# Reshaping a nanobody against a VapC ribonuclease

The starting design is a 125-residue nanobody that rests its CDR3 loop along a strand of its target, a VapC toxin family PIN domain ribonuclease from Candidatus Gribaldobacteria. All structures and binding outcomes here come from computation, not measurement.

Target: MEKIEKFLVDSDIIIDFLRGFQNSRDFLLGLKNKGTFFISVVSIVEIYSVKDIANSTKKQAVEDFFVAFETIVLDRELAKQAGAMRLKYQIPFADAIIAATAVSFGLTLITRNKKHFTGIDGLLIQSP

Starting nanobody: QVQLVETGGGLVQAGGSLRLSCAASGRTSSIRIMAWFRQAPGTEREFVALILRTGTTYYADSVKGRFVISRDNDKNMAYLQMNSLKSEDTAIYYCGALLYLLESYARILRLIDYWGQGTQVTVSS

Modelled complex:
């Protein structure tokens, strides 16, 4: 066990899980034994912005699921790296933070939205 | 890349003190956290202390009040002042570095990006 994979899970995958989509659930469960799940604080903003969170049962299910995640916070240096990503690739604010986090820290990005990240140097992506 | 080198280990009597140093080189501006861990024979490596670039510190309960972690960001150094040493402090001490900030450091051992080679501390009675 000298190398364990590190996965940065995008909000869209978590929202699918919250909504009961079996493909996303099966995909994440298949990865759970292969490495460590990370989430960015920007993705937490997105997850807690959907109407589903008003349902206390769904909210608790998401919180229970997050127990297994490591949460990466956004500091000034990571924010500057995200700004550089946004400038270079002309991508939305949240995508720039996700890309910078994955590239800077060697995480494999888990997302349904490969197209949003096409052509970003050094970014490794897996999708359901 | 980051390289870490520990120094300052040795043999010391119970109740004595030692100061460990960890020198970082390479891409040091990316280091957000410097930390100390230790491993005694036949055990798993365990967290001792960590320090953020801001100076915020966290300690394992077993060393609180006896050990002090500090950091010199300009010299890329971390230090572990170990006081009131006990025989159960005998271990190889490792410096570790982490490039990102986390909400929680409870599982930090599995998340360390860079490790030093270790320095032996032996506390005799």
């Amino acid at each position: 066990m000298e190398k364990i994979e590190k996965f940065l899970v995008d909000s869209d995958i978590i929202i699918d899980f919250l909504r009961g989509f079996q493909n996303s659930r099966d995909f994440l469960l298949g990865l759970k034994n292969k490495g460590t799940f990370f989430i960015s604080v920007v993705s937490i903003v997105e997850i807690y912005s959907v109407k589903d969170i008003a349902n206390s049962t769904k909210k608790q299910a998401v919180e229970d699921f997050f127990v297994a995640f490591e949460t990466i916070v956004l500091d000034r240096e990571l924010a500057k790296q995200a700004g550089a990503m946004r400038l270079k690739y002309q991508i939305p604010f949240a995508d720039a933070i996700i890309a910078a986090t994955a590239v800077s820290f060697g995480l494999t990005l888990i997302t349904r939205n490969k197209k949003h990240f096409t052509g970003i140097d050094g970014l490794l992506i897996q999708s359901p | 890349q980051v390289q870490l080198v520990e120094t300052g280990g040795g043999l010391v009597q119970a109740g004595g003190s030692l100061r460990l140093s960890c020198a970082a080189s390479g891409r040091t501006s990316s280091i957000r956290i410097m930390a100390w861990f230790r491993q005694a024979p036949g055990t798993e490596r365990e967290f001792v202390a960590l320090i953020l670039r801001t100076g915020t510190t966290y300690y394992a309960d077993s060393v609180k009040g006896r050990f002090v972690i500090s950091r010199d960001n300009d010299k890329n150094m971390a230090y572990l002042q170990m006081n009131s040493l006990k025989s159960e402090d005998t271990a190889i001490y490792y410096c570790g570095a982490l490039l990102y900030l986390l909400e929680s450091y409870a599982r930090i051992l599995r998340l360390i990006d860079y490790w030093g080679q270790g320095t032996q501390v032996t506390v005799s009675s």

Residues are numbered sequentially along each chain. Nanobody L101 and E103 pair backbone to backbone with target V73 and T71, while Y100, L102 and L111 cover a hydrophobic patch formed by target F38, I72 and F105. Nanobody R32, R107 and D113 form salt bridges with target D75, E70 and K6, respectively.

Each round makes substitutions in the template, the best nanobody so far, and is judged against it.

## Round 1: L101T/L102T/E103S

Problem: L101, L102 and E103 line the target from T71 to D75. How do small polar replacements fare?

Solution: Predicted affinity falls sharply, and no reliable pose emerges. Threonine probably covers target I72 less well than leucine.

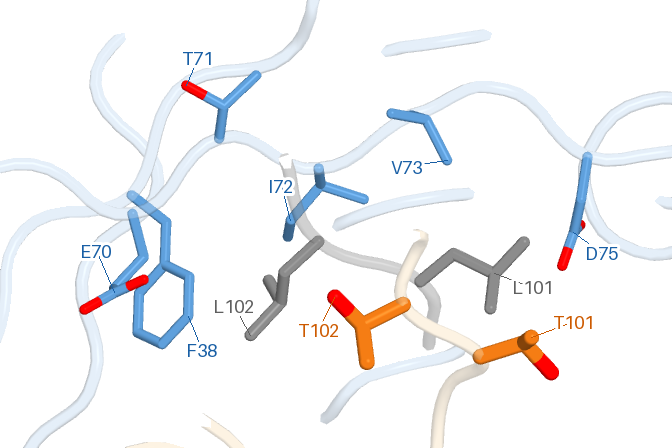
L101T and L102T near target T71, I72 and V73, with old side chains gray, new ones orange and target residues blue. These views use one predicted model apiece and draw its polar contacts as dashes; some don't hold up in repeat predictions, and the text doesn't count them.

## Round 2: Y100A/L102H/L111Y

Problem: Y100 touches target K6, F38 and F105, L102 touches I72, and L111 meets F38 and E70. What happens when all three change?

Solution: The variant ranks far lower, and its placement is uncertain. Removing a ring and adding polar groups may spoil the hydrophobic fit.

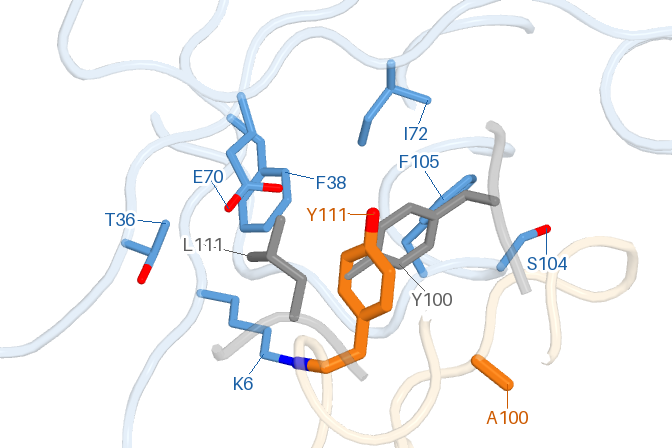
L111Y and Y100A near target K6, F38 and F105.

## Round 3: L99Y/L101F/R107V

Problem: L99 grazes target F105, L101 lies against D75, and R107 bonds to E70 and the backbone of V67 and F69. What do two rings and a valine do?

Solution: They come out far behind in the prediction, with no dependable pose. Valine cannot make arginine's polar bonds, one plausible cause.

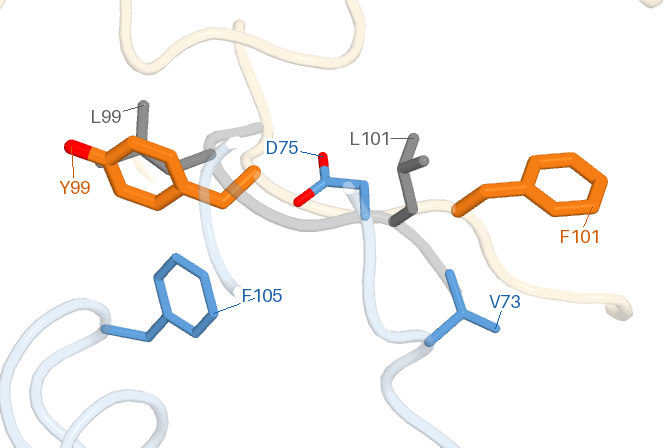
L101F and L99Y, overlaid on the template's pose, near target V73, D75 and F105.

## Round 4: L101I/L102Y/R107K

Problem: L101 pairs with target V73, L102 covers I72, and R107 bridges to E70. What if position 102 grows while the others keep their chemical class?

Solution: The set is computed to be strongly unfavorable and yields no trustworthy pose. Lysine keeps the charge but may not reach all of arginine's partners, and tyrosine may crowd target I72.

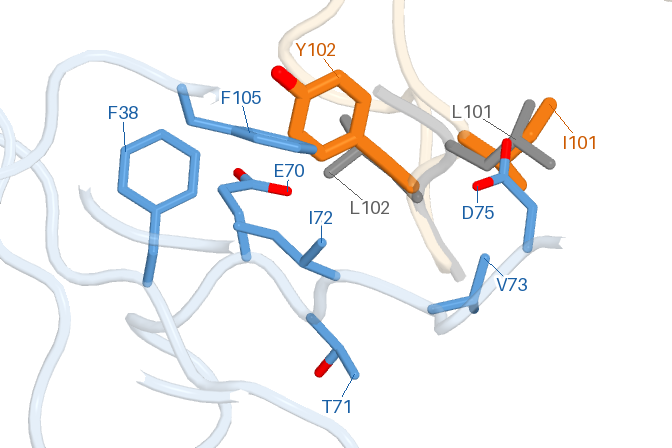
L102Y and L101I near target I72, V73 and D75.

## Round 5: L102Y/R107Y/L111I

Problem: L102, R107 and L111 contact target I72, E70 and F38. How do two tyrosines and an isoleucine compare?

Solution: They rank much lower, leaving the binding mode unresolved. The missing charge at 107 or altered packing could be responsible.

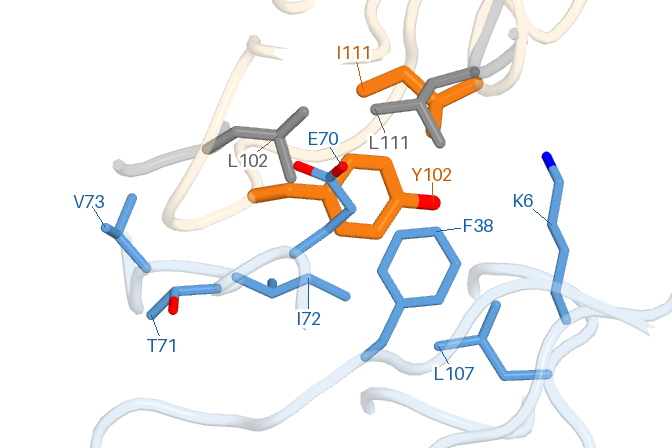
L102Y and L111I, overlaid on the template's pose, near target F38, E70 and I72.

## Round 6: R27K/L101Y/E103T

Problem: R27 has no lasting target contact, L101 pairs with target V73 and touches D75, and E103 hydrogen-bonds to T71 through backbone and side chain. What follows from changing them?

Solution: Predicted affinity rises, and this becomes the template. Y101 keeps its backbone bond and now lies against both target V73 and D75. T103 retains the backbone bond and packing with target T71 but loses the side-chain bond, and K27 makes no steady contact. The broader ring and threonine's preference for strands may both help.

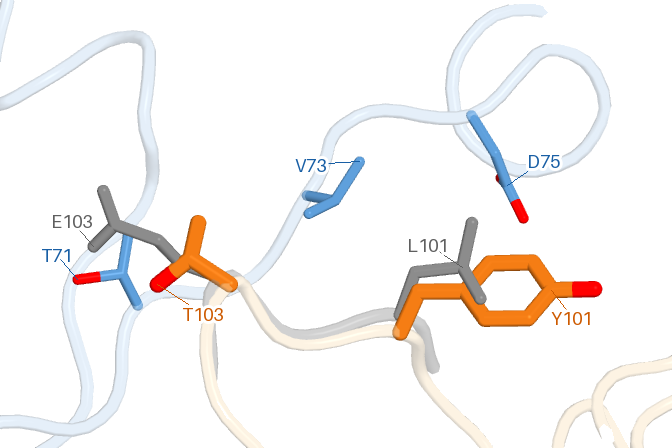
L101Y and E103T beside target T71, V73 and D75.

## Round 7: R32L/Y100W/R107F

Problem: R32 and R107 form salt bridges with target D75 and E70, while Y100 contacts K6, F38, I72 and F105. How does a more hydrophobic trio perform?

Solution: It comes out well behind in the prediction and cannot be placed reliably. Removing both arginines probably leaves the target's acids without partners.

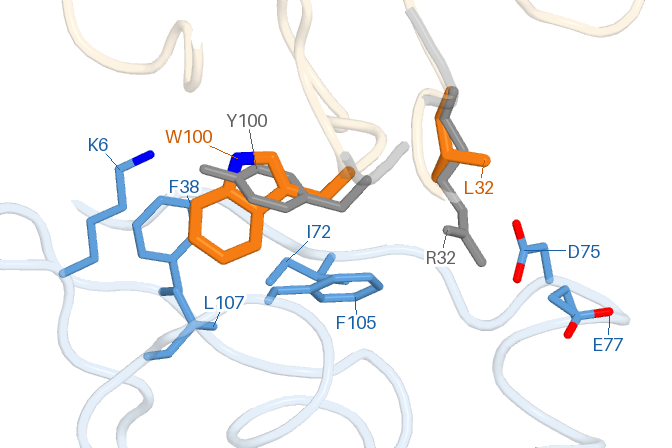
Y100W and R32L, overlaid on the template's pose, near target F38, D75 and F105.

## Round 8: R53K/L99P/S104N

Problem: R53 makes no steady contact, L99 grazes target F105, and the nanobody's S104 brushes E70. What do changes at these margins bring?

Solution: The variant ranks higher and is carried forward. P99 now rests against target F105, while K53 and N104 only skim target E77 and E70. Proline may also stiffen CDR3 usefully, though its contribution is not isolated.

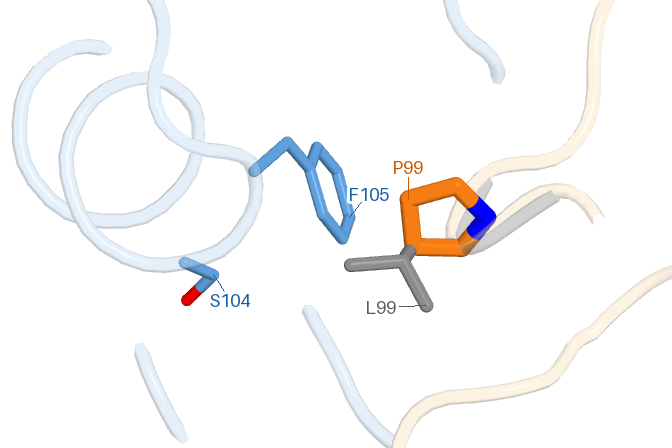
L99P beside target S104 and F105.

## Round 9: S29T/Y101E/L102I

Problem: S29 brushes target E77, Y101 covers V73 and D75, and L102 touches I72. What is the effect of an acid and two modest changes?

Solution: Predicted affinity falls steeply, with no convincing pose. Target D75 may repel the glutamate, and isoleucine's different branching could disturb packing.

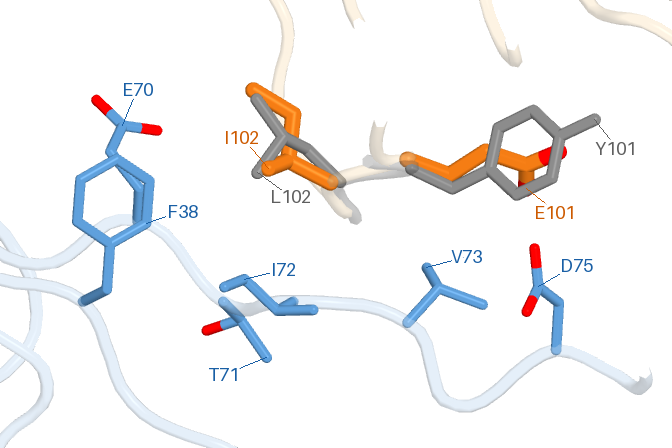
Y101E and L102I near target I72, V73 and D75.

## Round 10: S29N/Y100W/D113W

Problem: S29 skims target E77, Y100 sits on F38, I72 and F105, and D113 pairs with K6. How do an asparagine and two tryptophans fare?

Solution: The combination is computed to be very unfavorable, and docking is uncertain. Tryptophan cannot form the salt bridge at 113 and may be oversized at 100.

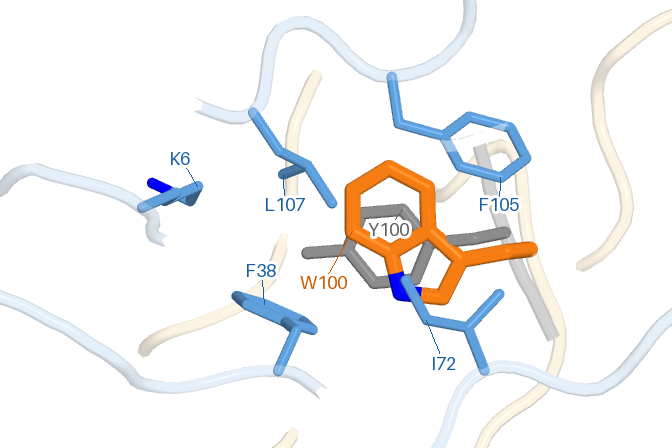
Y100W near target K6, F38, I72 and F105.

## Round 11: R32N/R107K/R110K

Problem: R32 now bridges target D75 and E77, while R107 and R110 both pair with E70. What happens when these arginines are exchanged?

Solution: The design ranks far lower and lacks a credible pose. Asparagine removes a charge, and lysine offers fewer hydrogen-bond donors, so both acidic regions probably lose support.

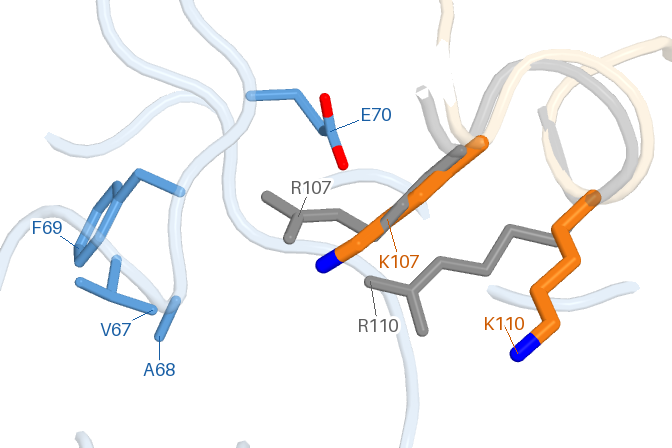
R107K and R110K near target V67, F69 and E70.

## Round 12: P99F/L102Y/D113F

Problem: P99 touches target F105, L102 touches I72, and D113 pairs with K6. What do three aromatic rings do?

Solution: Predicted affinity falls heavily, and no pose is well supported. Crowding and the loss of target K6's charge partner are possible causes.

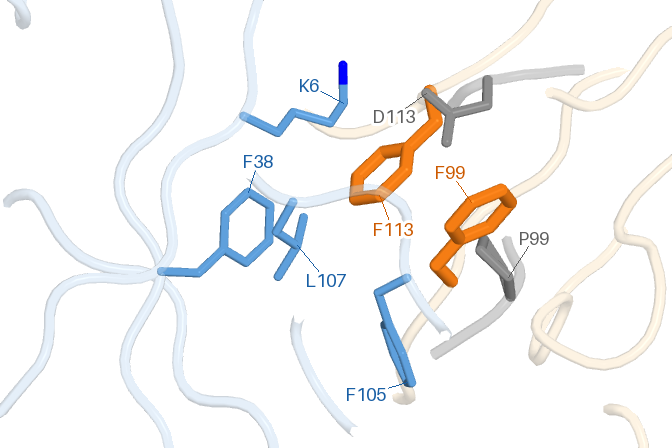
D113F and P99F near target K6, F38 and F105.

## Round 13: I33V/T54D/D113E

Problem: I33 and T54 have no lasting target contacts, and D113 pairs with target K6. How does this set, which lengthens that acid, compare?

Solution: It comes out ahead in the prediction and becomes the template. E113 keeps the salt bridge, V33 and D54 make no steady contacts, and Y100 loses its hydrogen bond to target K6. The contacts do not explain the gain.

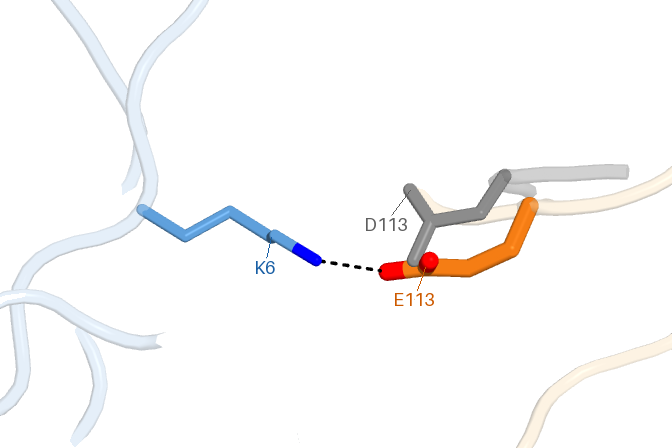
D113E beside target K6.

## Round 14: L102T/T103P/L111A

Problem: L102 covers target I72, T103 pairs with T71, and L111 leans on E70. What follows from two smaller side chains and a proline?

Solution: The change is computed to be highly unfavorable, with placement unresolved. Proline has no backbone NH and probably disrupts strand pairing, while the smaller residues offer less packing surface.

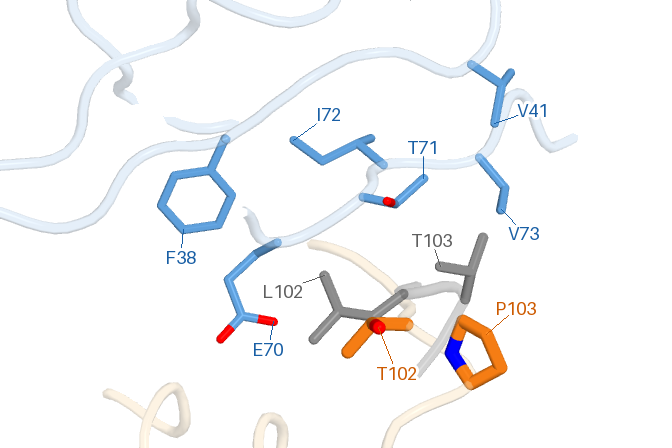
L102T and T103P near target T71, I72 and V73.

## Round 15: Y101F/L102S/L111I

Problem: Y101 lies on target V73 and D75, L102 on I72, and L111 on E70. How do phenylalanine, serine and isoleucine compare?

Solution: They rank much lower and give no dependable pose. Serine at 102 is a likely culprit, being small and polar beside target I72.

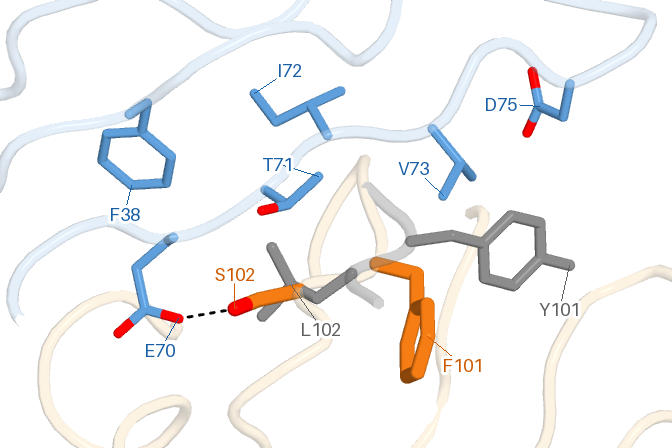
Y101F and L102S near target I72, V73 and D75.

## Round 16: Y100F/Y101G/R110G

Problem: Y100 covers target F38 and F105, Y101 covers V73 and D75, and R110 now lacks a steady contact. What does trimming them do?

Solution: Predicted affinity falls greatly, although a pose remains. F100 touches target F38, I72 and F105, and G110 has no steady contact. G101 keeps the backbone bond to target V73 but loses the side-chain packing. That loss, along with glycine's flexibility, may explain the drop.

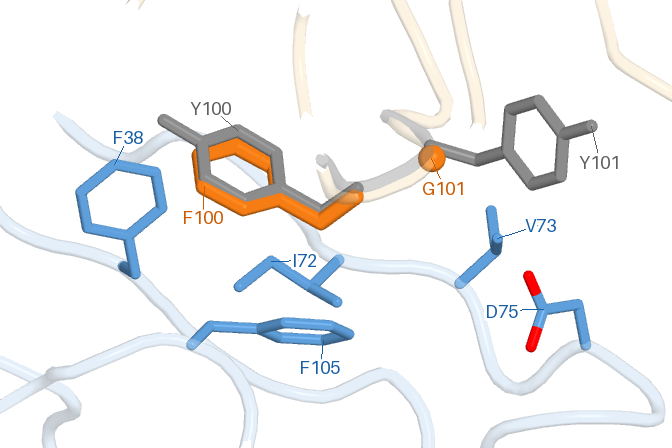
Y100F and Y101G beside target F38, V73, D75 and F105.

## Round 17: R32Q/Y100W/L111M

Problem: R32 bridges target D75 and E77, Y100 covers F38 and F105, and L111 touches E70. How do glutamine, tryptophan and methionine fare?

Solution: The variant comes out far behind in the prediction, without a reliable pose. Neutral glutamine cannot form the salt bridges, and tryptophan may again be too bulky.

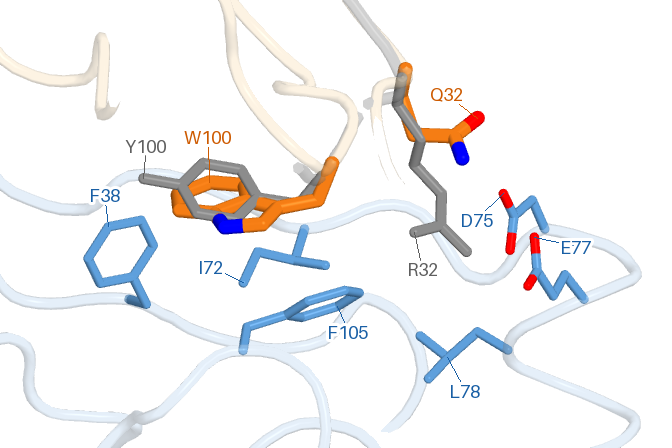
Y100W and R32Q, overlaid on the template's pose, near target F38, D75 and E77.

## What this target wants

The best design is the round 13 template, carrying R27K/I33V/R53K/T54D/L99P/L101Y/E103T/S104N/D113E. It ranks far higher than the start, and its predicted interface is confident.

Final nanobody: QVQLVETGGGLVQAGGSLRLSCAASGKTSSIRVMAWFRQAPGTEREFVALILKDGTTYYADSVKGRFVISRDNDKNMAYLQMNSLKSEDTAIYYCGALPYYLTNYARILRLIEYWGQGTQVTVSS

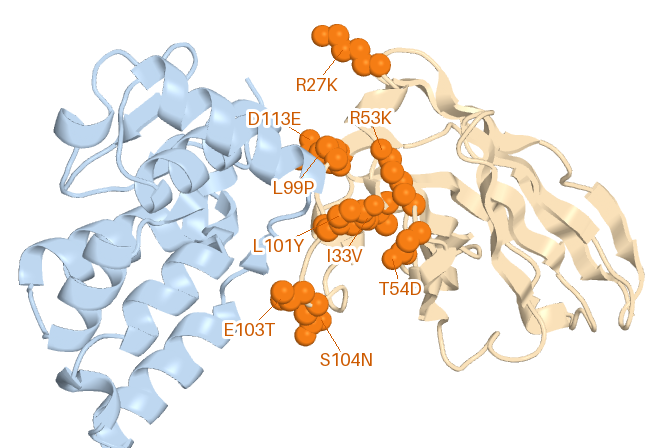
The final complex, with the target pale blue, the nanobody pale orange and side chains that differ from the start as orange spheres.

The predictions favor a CDR3 that pairs with target T71 and V73, using tyrosine at 101, threonine at 103 and leucine between them against target I72. They also favor proline at 99 by target F105, tyrosine at 100 over F38 and F105, and leucine at 111 against E70. Around this core, they favor complementary charges: R32 for target D75 and E77, R107 for E70 and the nearby backbone, and an acid at 113 for K6.

The predictions argue against replacing R32, L102, R107 or L111, even conservatively, and against tryptophan at 100, glycine or glutamate at 101, proline at 103, and aromatics at 99 or 113. Because substitutions always came in groups, these preferences are inferences from combinations.